# Design review: an antibody Fv against a DUF2442 domain-containing protein

The target is a bacterial DUF2442 domain-containing protein, possibly a single domain of it.

Target sequence: MIPKVIEIKPLEGYRLWLRFHDGTSGTVDLSAELWGPMFEPLKDKNLFAQATIDPELETVTWPNGADLAPEFLYQQTVQS

Starting Fv: VH: EVQLVESGGGLVQPGGSLRLSCAASGFTSDVFLMHWVRQAPGKGLEWVASILPNYGIKYYADSVKGRFTISADTSKNTAYLQMNSLRAEDTAVYYCARQSLDIEELYIKRKLYWGQGTLVTVSS VL: DIQMTQSPSSLSASVGDRVTITCRASQSIRRGVAWYQQKPGKAPKLLIYSTSKLESGVPSRFSGSRSGTDFTLTISSLQPEDFATYYCQQRGRNSPELTFGQGTKVEIK

This is the structural model for those sequences.
């Protein structure tokens, strides 16, 4: 079963607060994930703060089209 | 009323340069992608480059890297494509296209708003 | 990155015919596909977004569907204004690249 992100709040320090379909919620620190062509630009804090939910993919996306696997985000959230 | 108007196309010799402009009007979002897409005569659509204007983040097709530079002047609502070292295979109609990503304004369908195109002919 | 292979490259049809155009993604993708119509000398016009959703003002004879990696545009009863070239479109993985199929030209028989 693929987790679904239903709520997002961008936080300082390259962190996101997320809530999932099953009520699970928590904070994910993405500072170590900002590498490669799609994620390196997200080191710009103003661009990082534009994170939103893609309703089709039901996960986090950014204006340049970067997105993250909802399974990864879920795993990071339950570990927080 | 939203509008995109390309300009700057023309006839140029191989190895030459041209600068294309794409003037936008009527748009309200400042979080968006601007794309250049070209179409050679009788051929399909080919993506060339993209920019997030308010962040200066740029992307290029492999076929144009090192020769073309996309840029924007946000104070003029205008995107540019500087084309250097032009080749015959660069001959095409060049379209600019705007893609808003602001879900709060229901742009989630990733609709492209297109200009009318400007013709670039690279010929001896 | 993801390639979209469109078939057929051209077809001839009569007014009233059912027309089917297929676009195959090179990989399994979660994102939807957009379909565009283009007439000579004009910019592409959006018909279908998110695989099956009809753009406002587009006639209901246009529909889109998916089976695995195959995406289909269907025109249920071809009209004279539908003679055009059709493109499927998807986004790249490593950039906001717009990935188009090579196009399908629909011609009058």
């Amino acid at each position: 079963m693929i987790p679904k992100v239903i709520e997002i709040k961008p936080l300082e320090g390259y962190r996101l607060w997320l809530r999932f379909h099953d009520g699970t919620s928590g904070t994910v620190d993405l500072s170590a994930e900002l590498w490669g062509p799609m994620f390196e630009p997200l080191k710009d804090k103003n661009l990082f703060a534009q994170a939103t939910i893609d309703p089709e993919l039901e996960t986090v996306t950014w204006p340049n089209g970067a997105d993250l696997a909802p399974e990864f985000l879920y795993q990071q959230t339950v570990q927080s | 009323e939203v509008q995109l108007v390309e300009s700057g196309g023309g006839l140029v010799q191989p190895g030459g340069s041209l600068r294309l402009s794409c003037a936008a009007s009527g748009f309200t979002s400042d979080v968006f992608l601007m794309h250049w897409v070209r179409q050679a005569p009788g051929k399909g659509l080919e993506w060339v480059a993209s920019i997030l204007p308010n962040y200066g983040i740029k992307y290029y097709a492999d076929s144009v890297k090192g020769r073309f530079t996309i840029s924007a002047d946000t104070s003029k609502n205008t995107a540019y494509l500087q084309m250097n070292s032009l080749r015959a295979e660069d001959t095409a109609v060049y379209y600019c296209a705007r893609q808003s990503l602001d879900i709060e304004e229901l742009y989630i369908k990733r609709k492209l708003y297109w200009g009318q195109g400007t013709l670039v002919t690279v010929s001896s | 990155d993801i390639q979209m292979t469109q078939s057929p490259s051209s077809l001839s049809a009569s007014v009233g015919d059912r027309v089917t155009i297929t676009c195959r993604a090179s990989q399994s993708i979660r994102r939807g596909v957009a379909w565009y119509q283009q007439k000579p000398g004009k910019a592409p016009k959006l018909l279908i977004y998110s695989t099956s959703k009809l753009e406002s003002g587009v006639p209901s004879r246009f529909s889109g569907s998916r089976s695995g990696t195959d995406f289909t545009l269907t025109i249920s009863s071809l009209q004279p204004e539908d003679f055009a070239t059709y493109y499927c479109q998807q986004r790249g993985r490593n950039s906001p690249e717009l990935t188009f199929g090579q196009g399908t030209k629909v011609e009058i028989k």

The site spans strand residues Ile6 to Ile8, Thr52 to Asp54 and Thr61, with helical residues including Pro41, Leu47 and Gln50. Loops supply Pro37, Met38, Pro55 to Leu57, Trp62 to Gly65 and Asp67.

Numbering is sequential along each chain. Binder residues are marked heavy or light, and unmarked residues belong to the target. Each candidate is compared with the template, the best design so far. All structures and binding changes are computational predictions, with no laboratory measurement behind them.

## 1. Light p.Gly32Ser and p.Ser95Glu

Light p.Gly32Ser with p.Ser95Glu is predicted to be strongly deleterious. In the template, the light Gly32 backbone hydrogen-bonds to Glu56, and light Ser95 grazes Met38. The candidate cannot be placed reliably, and the edits' effects cannot be separated. The starting design remains the template.

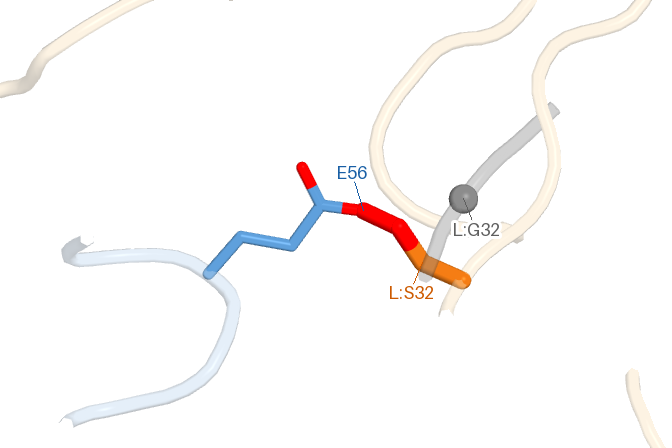
Light p.Gly32Ser beside Glu56, with the old side chain gray, the new one orange and target residues blue. Dashes in these pictures mark polar contacts in a single prediction; only those that persist from model to model count as bonds in the text.

## 2. Light p.Pro96Trp

With light p.Pro96Trp, the candidate ranks far worse and is dropped. Light Pro96 only brushes Met38 and Asn64, yet its replacement leaves no dependable pose. Proline may shape CDR-L3, or the indole may be too bulky here.

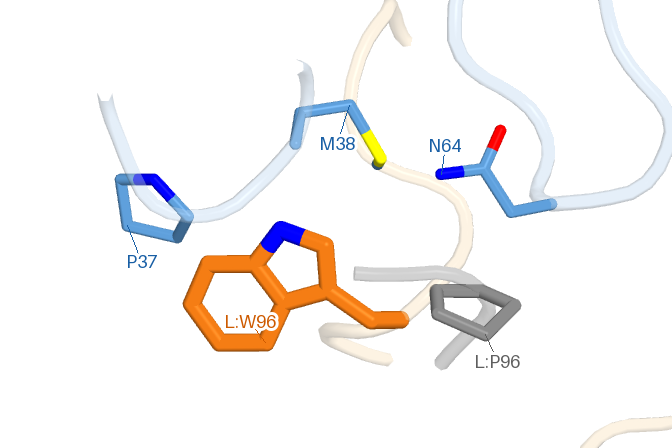
Light p.Pro96Trp near Pro37, Met38 and Asn64.

## 3. Light p.Gly32Gln

Light p.Gly32Gln ranks far worse, so glycine stays. The template's backbone hydrogen bond to Glu56 cannot be followed into the uncertain new complex. That contact may require a close approach or a backbone conformation that suits glycine.

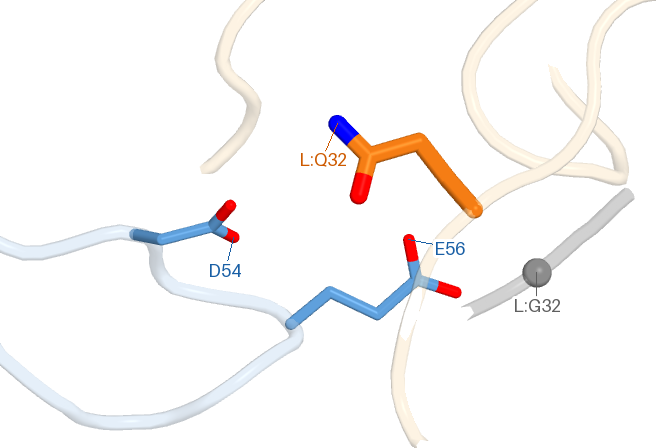
Light p.Gly32Gln with Asp54 and Glu56.

## 4. Heavy p.Tyr59Phe and light p.Arg31Thr

Combining heavy p.Tyr59Phe and light p.Arg31Thr is predicted to be strongly deleterious, and neither is kept. Phenylalanine lacks the hydroxyl with which heavy Tyr59 bonds to Asn64. Threonine lacks the charge of light Arg31, which pairs with Asp67 and rests on Leu57. Either loss could explain why no convincing pose emerges.

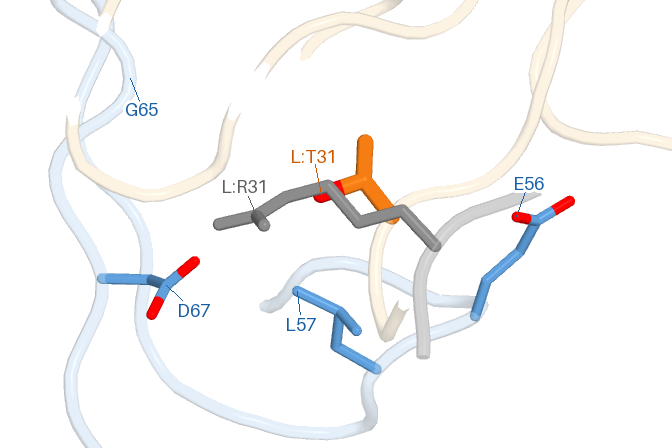
Light p.Arg31Thr among Glu56, Leu57, Gly65 and Asp67.

## 5. Light p.Ser95Gly

The light p.Ser95Gly candidate ranks worse, and the template stands. Serine skims Met38, while glycine skims Met38 and Asn64. These contacts do not explain the decline, though added loop flexibility might.

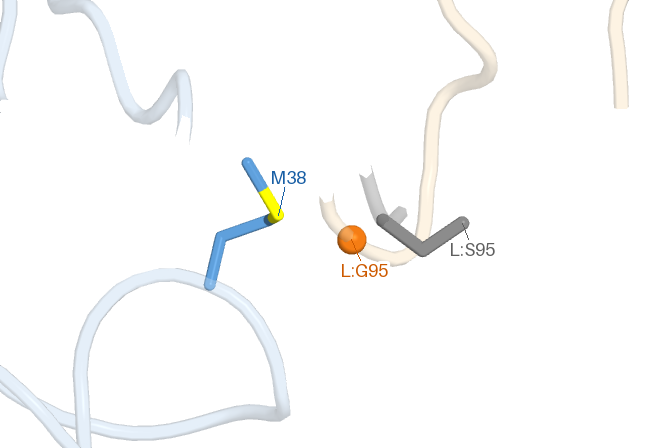
Light p.Ser95Gly beside Met38.

## 6. Heavy p.Tyr59Asn

Heavy p.Tyr59Asn is predicted to be strongly deleterious and is discarded. No reliable pose remains. Asparagine can hydrogen-bond, but is probably too short to reach Asn64 as tyrosine does.

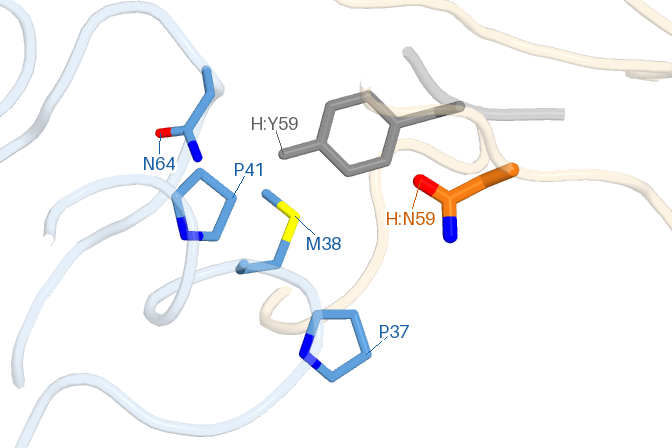
Heavy p.Tyr59Asn with Pro37, Met38, Pro41 and Asn64.

## 7. Heavy p.Tyr55Phe and p.Ile57Leu

Together, heavy p.Tyr55Phe and p.Ile57Leu are predicted to be neutral, leaving the template unchanged. Heavy Phe55 still lies against Asn46 and Leu47 and adds Asp44, while heavy Leu57 still covers Pro41. Elsewhere, light Ser50 gains a hydrogen bond to Glu56, heavy Leu52 leaves Leu47, and light Arg91 leaves Gly65. This patch appears to tolerate similar hydrophobic shapes.

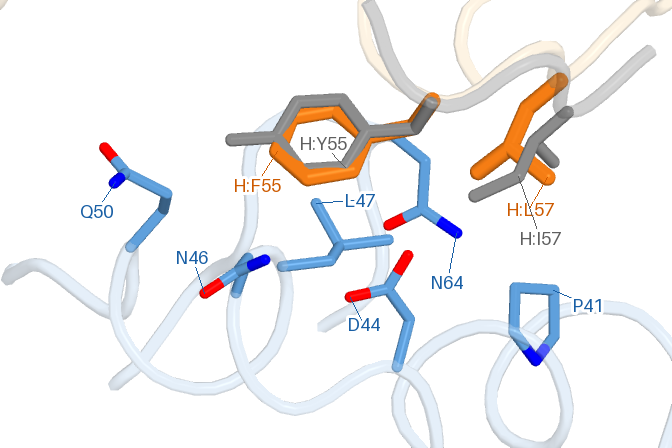
Heavy p.Tyr55Phe and p.Ile57Leu near Pro41, Asp44, Asn46 and Leu47.

## 8. Heavy p.Arg110Ile and light p.Asn94Val

Heavy p.Arg110Ile with light p.Asn94Val ranks worse and is set aside. The salt bridge from heavy Arg110 to Asp54 disappears, and isoleucine makes no lasting contact. Light residue 94 remains marginal to Pro37 and Met38. The lost charge pair is a plausible cause, but is not isolated.

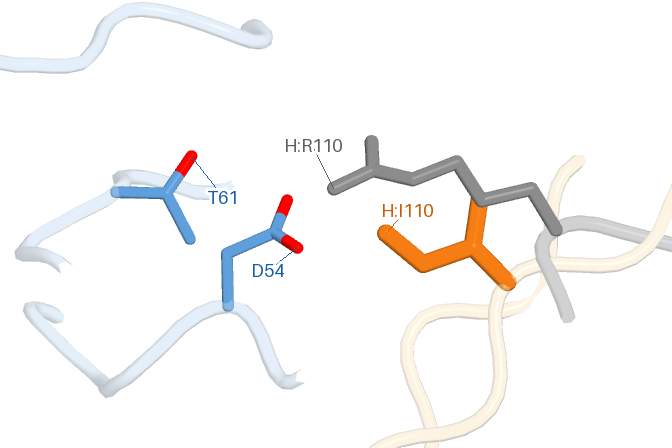
Heavy p.Arg110Ile beside Asp54 and Thr61.

## 9. Heavy p.Tyr59Asp and light p.Ser95Tyr

The prediction for heavy p.Tyr59Asp plus light p.Ser95Tyr is strongly deleterious, so the template holds. A short acid replaces the hydrogen-bond partner of Asn64, and a large ring replaces the serine near Met38. Without a trustworthy pose, either remains suspect.

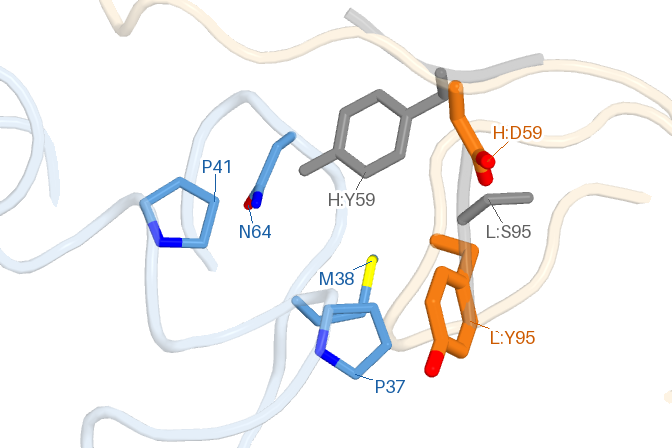
Heavy p.Tyr59Asp and light p.Ser95Tyr laid onto the template's pose, with Pro37, Met38 and Asn64.

## 10. Heavy p.Tyr59Arg

Heavy p.Tyr59Arg ranks far worse and is not retained. Arginine offers length and hydrogen-bond donors but, like asparagine, yields no credible pose. The position facing Asn64 seems to need tyrosine's rigid ring and neutral polar tip.

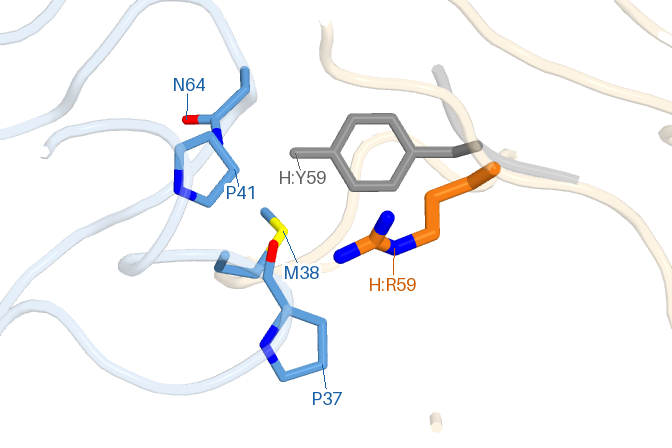
Heavy p.Tyr59Arg laid onto the template's pose, with Pro37, Met38, Pro41 and Asn64.

## 11. Heavy p.Leu106Gln

Heavy p.Leu106Gln is predicted to be strongly beneficial, and this candidate becomes the template. The leucine has no persistent target contact, and the glutamine merely brushes Pro55, while light Arg91 stops packing against Gly65. These small changes do not account for so large a gain. An effect on CDR-H3 conformation is possible.

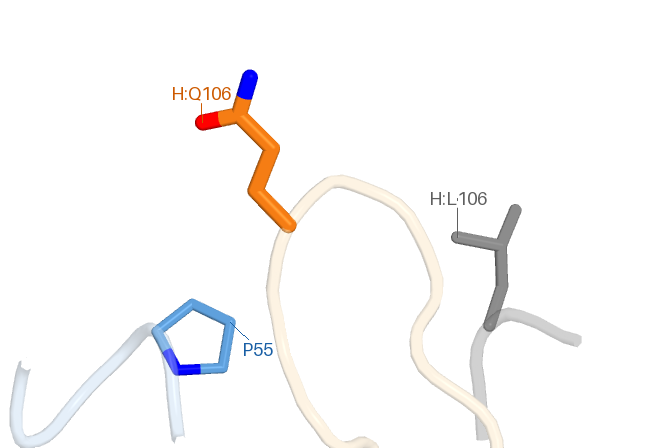
Heavy p.Leu106Gln near Pro55, with the old binder laid onto the new pose.

## 12. Heavy p.Leu101Tyr and light p.Arg30Ser

With heavy p.Leu101Tyr and light p.Arg30Ser, the candidate ranks better, and both edits carry forward. Where heavy Leu101 meets only Pro63, tyrosine lies against Thr52, Trp62 and Pro63 and hydrogen-bonds to the backbones of Gln50 and Thr61. A hydroxyl-tipped ring suits this mix of nonpolar surface and exposed backbone.

Heavy Gln106 also gains packing against Glu7 and a hydrogen bond to the Ile8 backbone, and heavy Leu33 reaches Asn64. Light Ser30 only grazes Leu57, giving up arginine's bond to that backbone and its contact with Pro70. The contacts suggest a tyrosine-driven gain, but the result belongs to the pair.

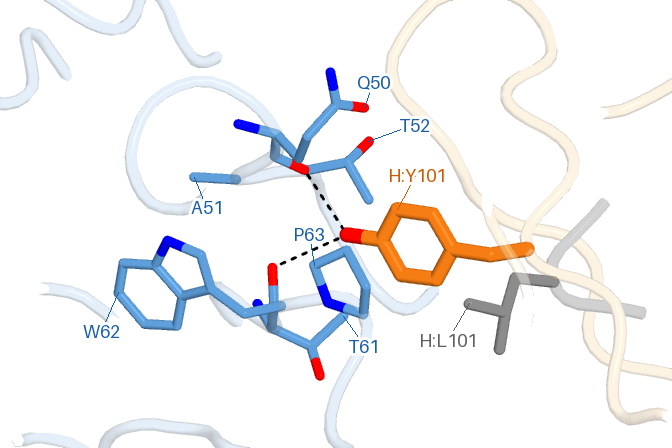
Heavy p.Leu101Tyr among Gln50, Thr52, Thr61, Trp62 and Pro63.

## 13. Heavy p.Gln106Leu and p.Ile108Val

Heavy p.Gln106Leu and p.Ile108Val are jointly predicted to be beneficial and enter the template. Heavy residue 106 loses Ile8 but keeps its Glu7 packing and its backbone's bond to Thr52. Heavy residue 108 loses Thr61 but stays against Thr52 and Asp54, and heavy Ile103 gains contact with Thr52.

Both edited positions still pair backbone to backbone with Ile53, an interaction that uses no side-chain atoms. Leucine's return suggests that glutamine's earlier advantage depends on the surrounding loop, although the valine could be masking a cost.

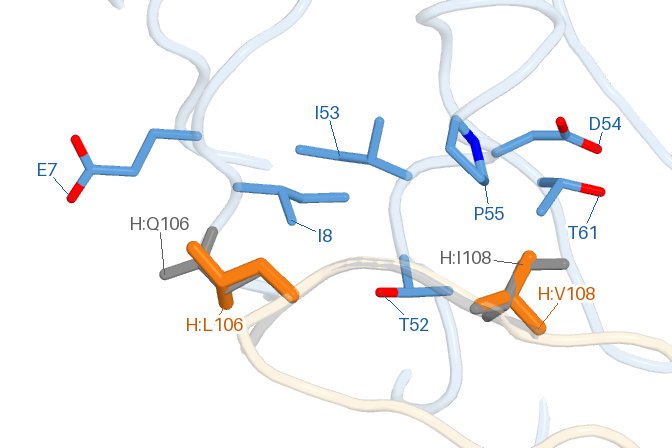
Heavy p.Gln106Leu and p.Ile108Val alongside Glu7, Ile8, Thr52, Ile53 and Asp54.

## 14. Heavy p.Ile103Glu and p.Leu106Tyr

The candidate carrying heavy p.Ile103Glu and p.Leu106Tyr ranks worse and is dropped. Heavy Glu103 still meets Thr52, but heavy Tyr106 loses leucine's contacts with Glu7, Thr52 and Ile53. Heavy Val108 also leaves Thr52 and Asp54, and heavy Leu52 leaves Asn64. The added bulk or charge may unseat CDR-H3 from the strand.

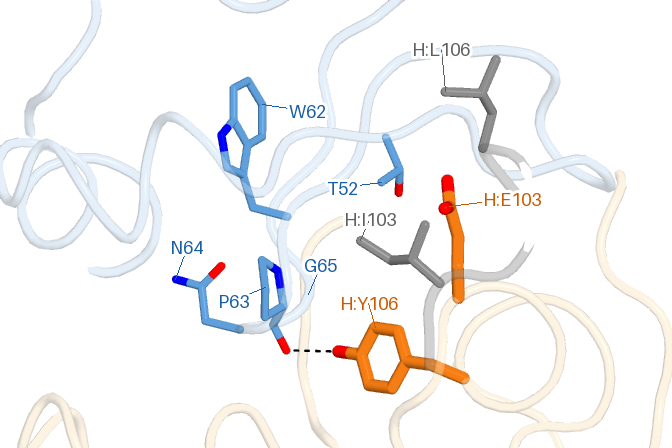
Heavy p.Leu106Tyr and p.Ile103Glu with Thr52 and Trp62 to Gly65, the old binder laid onto the new pose.

## 15. Light p.Ser50Ile and p.Ser95Asn

Light p.Ser50Ile with p.Ser95Asn is predicted to be strongly deleterious, so both serines stay. Light Ile50 turns a glancing contact with Glu56 into packing, and light residue 95 still skims Met38. A hydrophobic group against a carboxylate may be unfavorable, but the contacts leave the size of the drop unexplained.

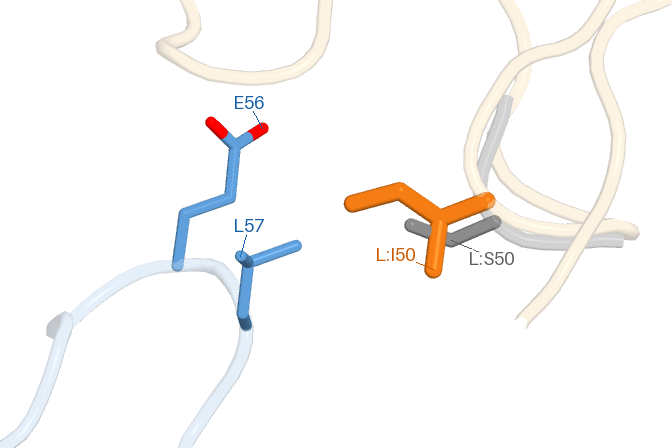
Light p.Ser50Ile near Glu56 and Leu57, with the old binder laid onto the new pose.

## 16. Heavy p.Tyr101Leu and p.Glu104Ile

Heavy p.Tyr101Leu plus p.Glu104Ile ranks far worse, and the template is kept. Heavy Leu101 retains only Pro63, losing tyrosine's hydrogen bonds and broader packing. Heavy Leu106 loses Glu7 and Thr52, and heavy Leu52 loses Asn64. Heavy residue 104 has no stable contact in either form, though it could affect loop shape.

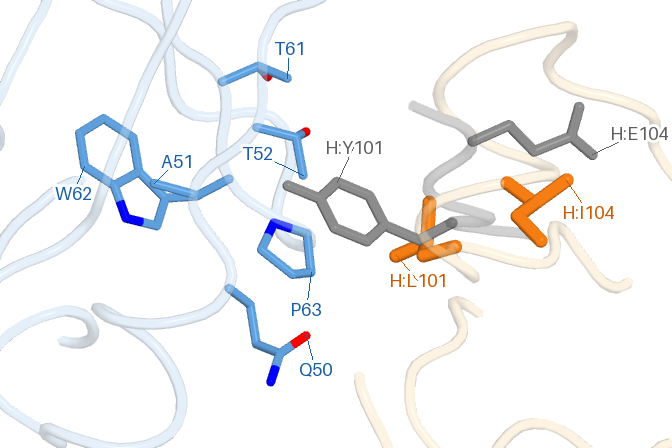
Heavy p.Tyr101Leu and p.Glu104Ile with Gln50, Thr52, Thr61, Trp62 and Pro63.

## 17. Heavy p.Tyr55Phe and p.Tyr101Leu

Pairing heavy p.Tyr55Phe with p.Tyr101Leu is predicted to be strongly deleterious, and neither is adopted. Heavy Phe55 keeps Asn46 and Leu47 and adds Asp44, while heavy Leu101 again reaches only Pro63. Heavy Leu106 loses Glu7, and both it and heavy Val108 lose Thr52. The resemblance to candidate 16 suggests that heavy Tyr101 helps seat the loop, although neither candidate tests it alone.

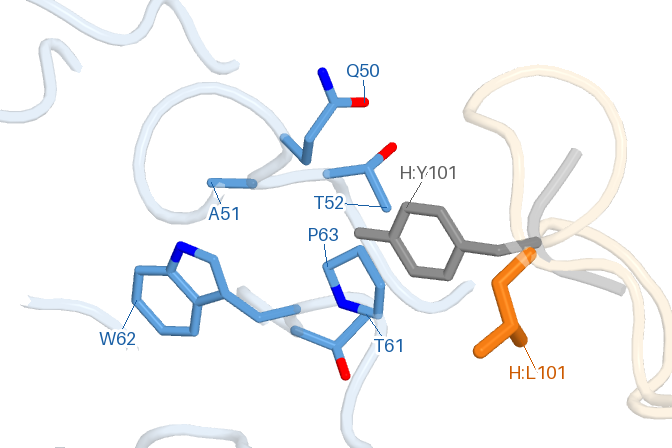
Heavy p.Tyr101Leu among Gln50, Thr52, Thr61, Trp62 and Pro63.

## 18. Heavy p.Tyr107Ile and light p.Ser95Tyr

Heavy p.Tyr107Ile with light p.Ser95Tyr ranks far worse and is discarded. Heavy Ile107 keeps Pro55 but loses Ile53, while light Tyr95 rests on Pro37 instead of brushing Met38. Heavy Tyr55 gains Asp44 and light Pro96 packs against Met38. Lost strand packing or added CDR-L3 bulk may outweigh these new contacts.

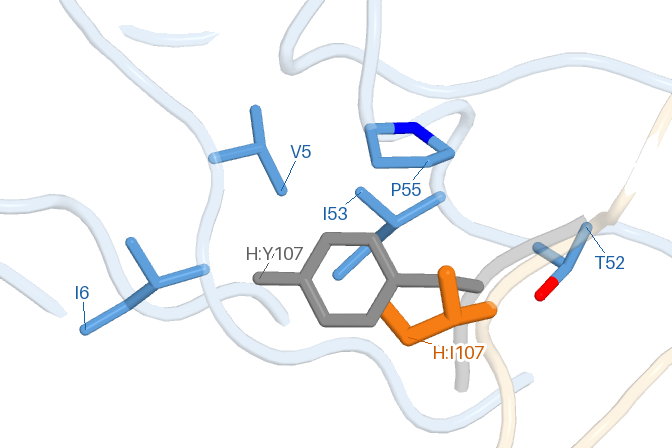
Heavy p.Tyr107Ile near Val5, Ile6, Ile53 and Pro55.

## The resulting design

Candidate 13 is the overall best and ranks far better than the start, with a confidently predicted interface. Its net edits are heavy p.Leu101Tyr, heavy p.Ile108Val and light p.Arg30Ser.

Final Fv: VH: EVQLVESGGGLVQPGGSLRLSCAASGFTSDVFLMHWVRQAPGKGLEWVASILPNYGIKYYADSVKGRFTISADTSKNTAYLQMNSLRAEDTAVYYCARQSYDIEELYVKRKLYWGQGTLVTVSS VL: DIQMTQSPSSLSASVGDRVTITCRASQSISRGVAWYQQKPGKAPKLLIYSTSKLESGVPSRFSGSRSGTDFTLTISSLQPEDFATYYCQQRGRNSPELTFGQGTKVEIK

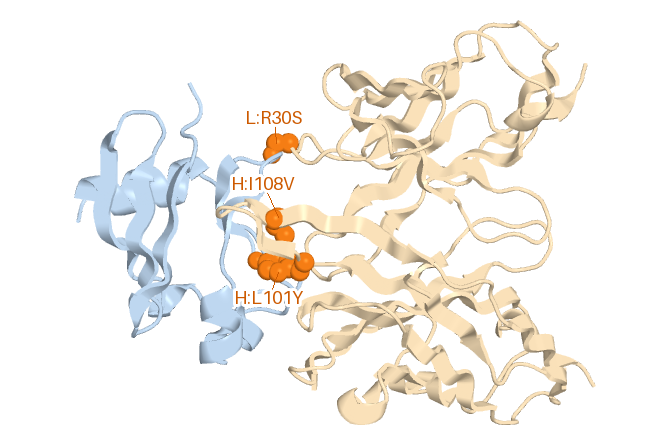
The final complex, with the target pale blue, the binder pale orange and side chains that differ from the start as orange spheres.

## What this target wants

The predictions favor a CDR-H3 laid along Thr52 to Asp54. Tyrosine at heavy 101 supplies ring packing and bonds to the Gln50 and Thr61 backbones. Heavy Leu106 and Val108 pair with the Ile53 backbone, supported by aliphatic heavy Ile103 and aromatic heavy Tyr107.

In CDR-H2, they favor tyrosine at heavy 59, bonding to Asn64 and the Pro37 backbone. Heavy 55 and 57 tolerate conservative aromatic and aliphatic exchanges, respectively.

Near the target's acidic residues, the favored design keeps light Gly32 at Glu56, with light Arg31 and Arg91 forming salt bridges to Asp67 and Asp54. Heavy Arg110, initially the partner of Asp54, now bonds to Thr61 and the Trp62 backbone.

Single edits argue against replacing heavy Tyr59, enlarging light Gly32 or Pro96, or putting glycine at light 95. Paired edits argue, less directly, against removing the rings at heavy 101 and 107, removing the arginines at light 31 and heavy 110, or adding bulk at heavy 106, light 50 or light 95. Even light-chain positions with little target contact can be costly to change in these predictions.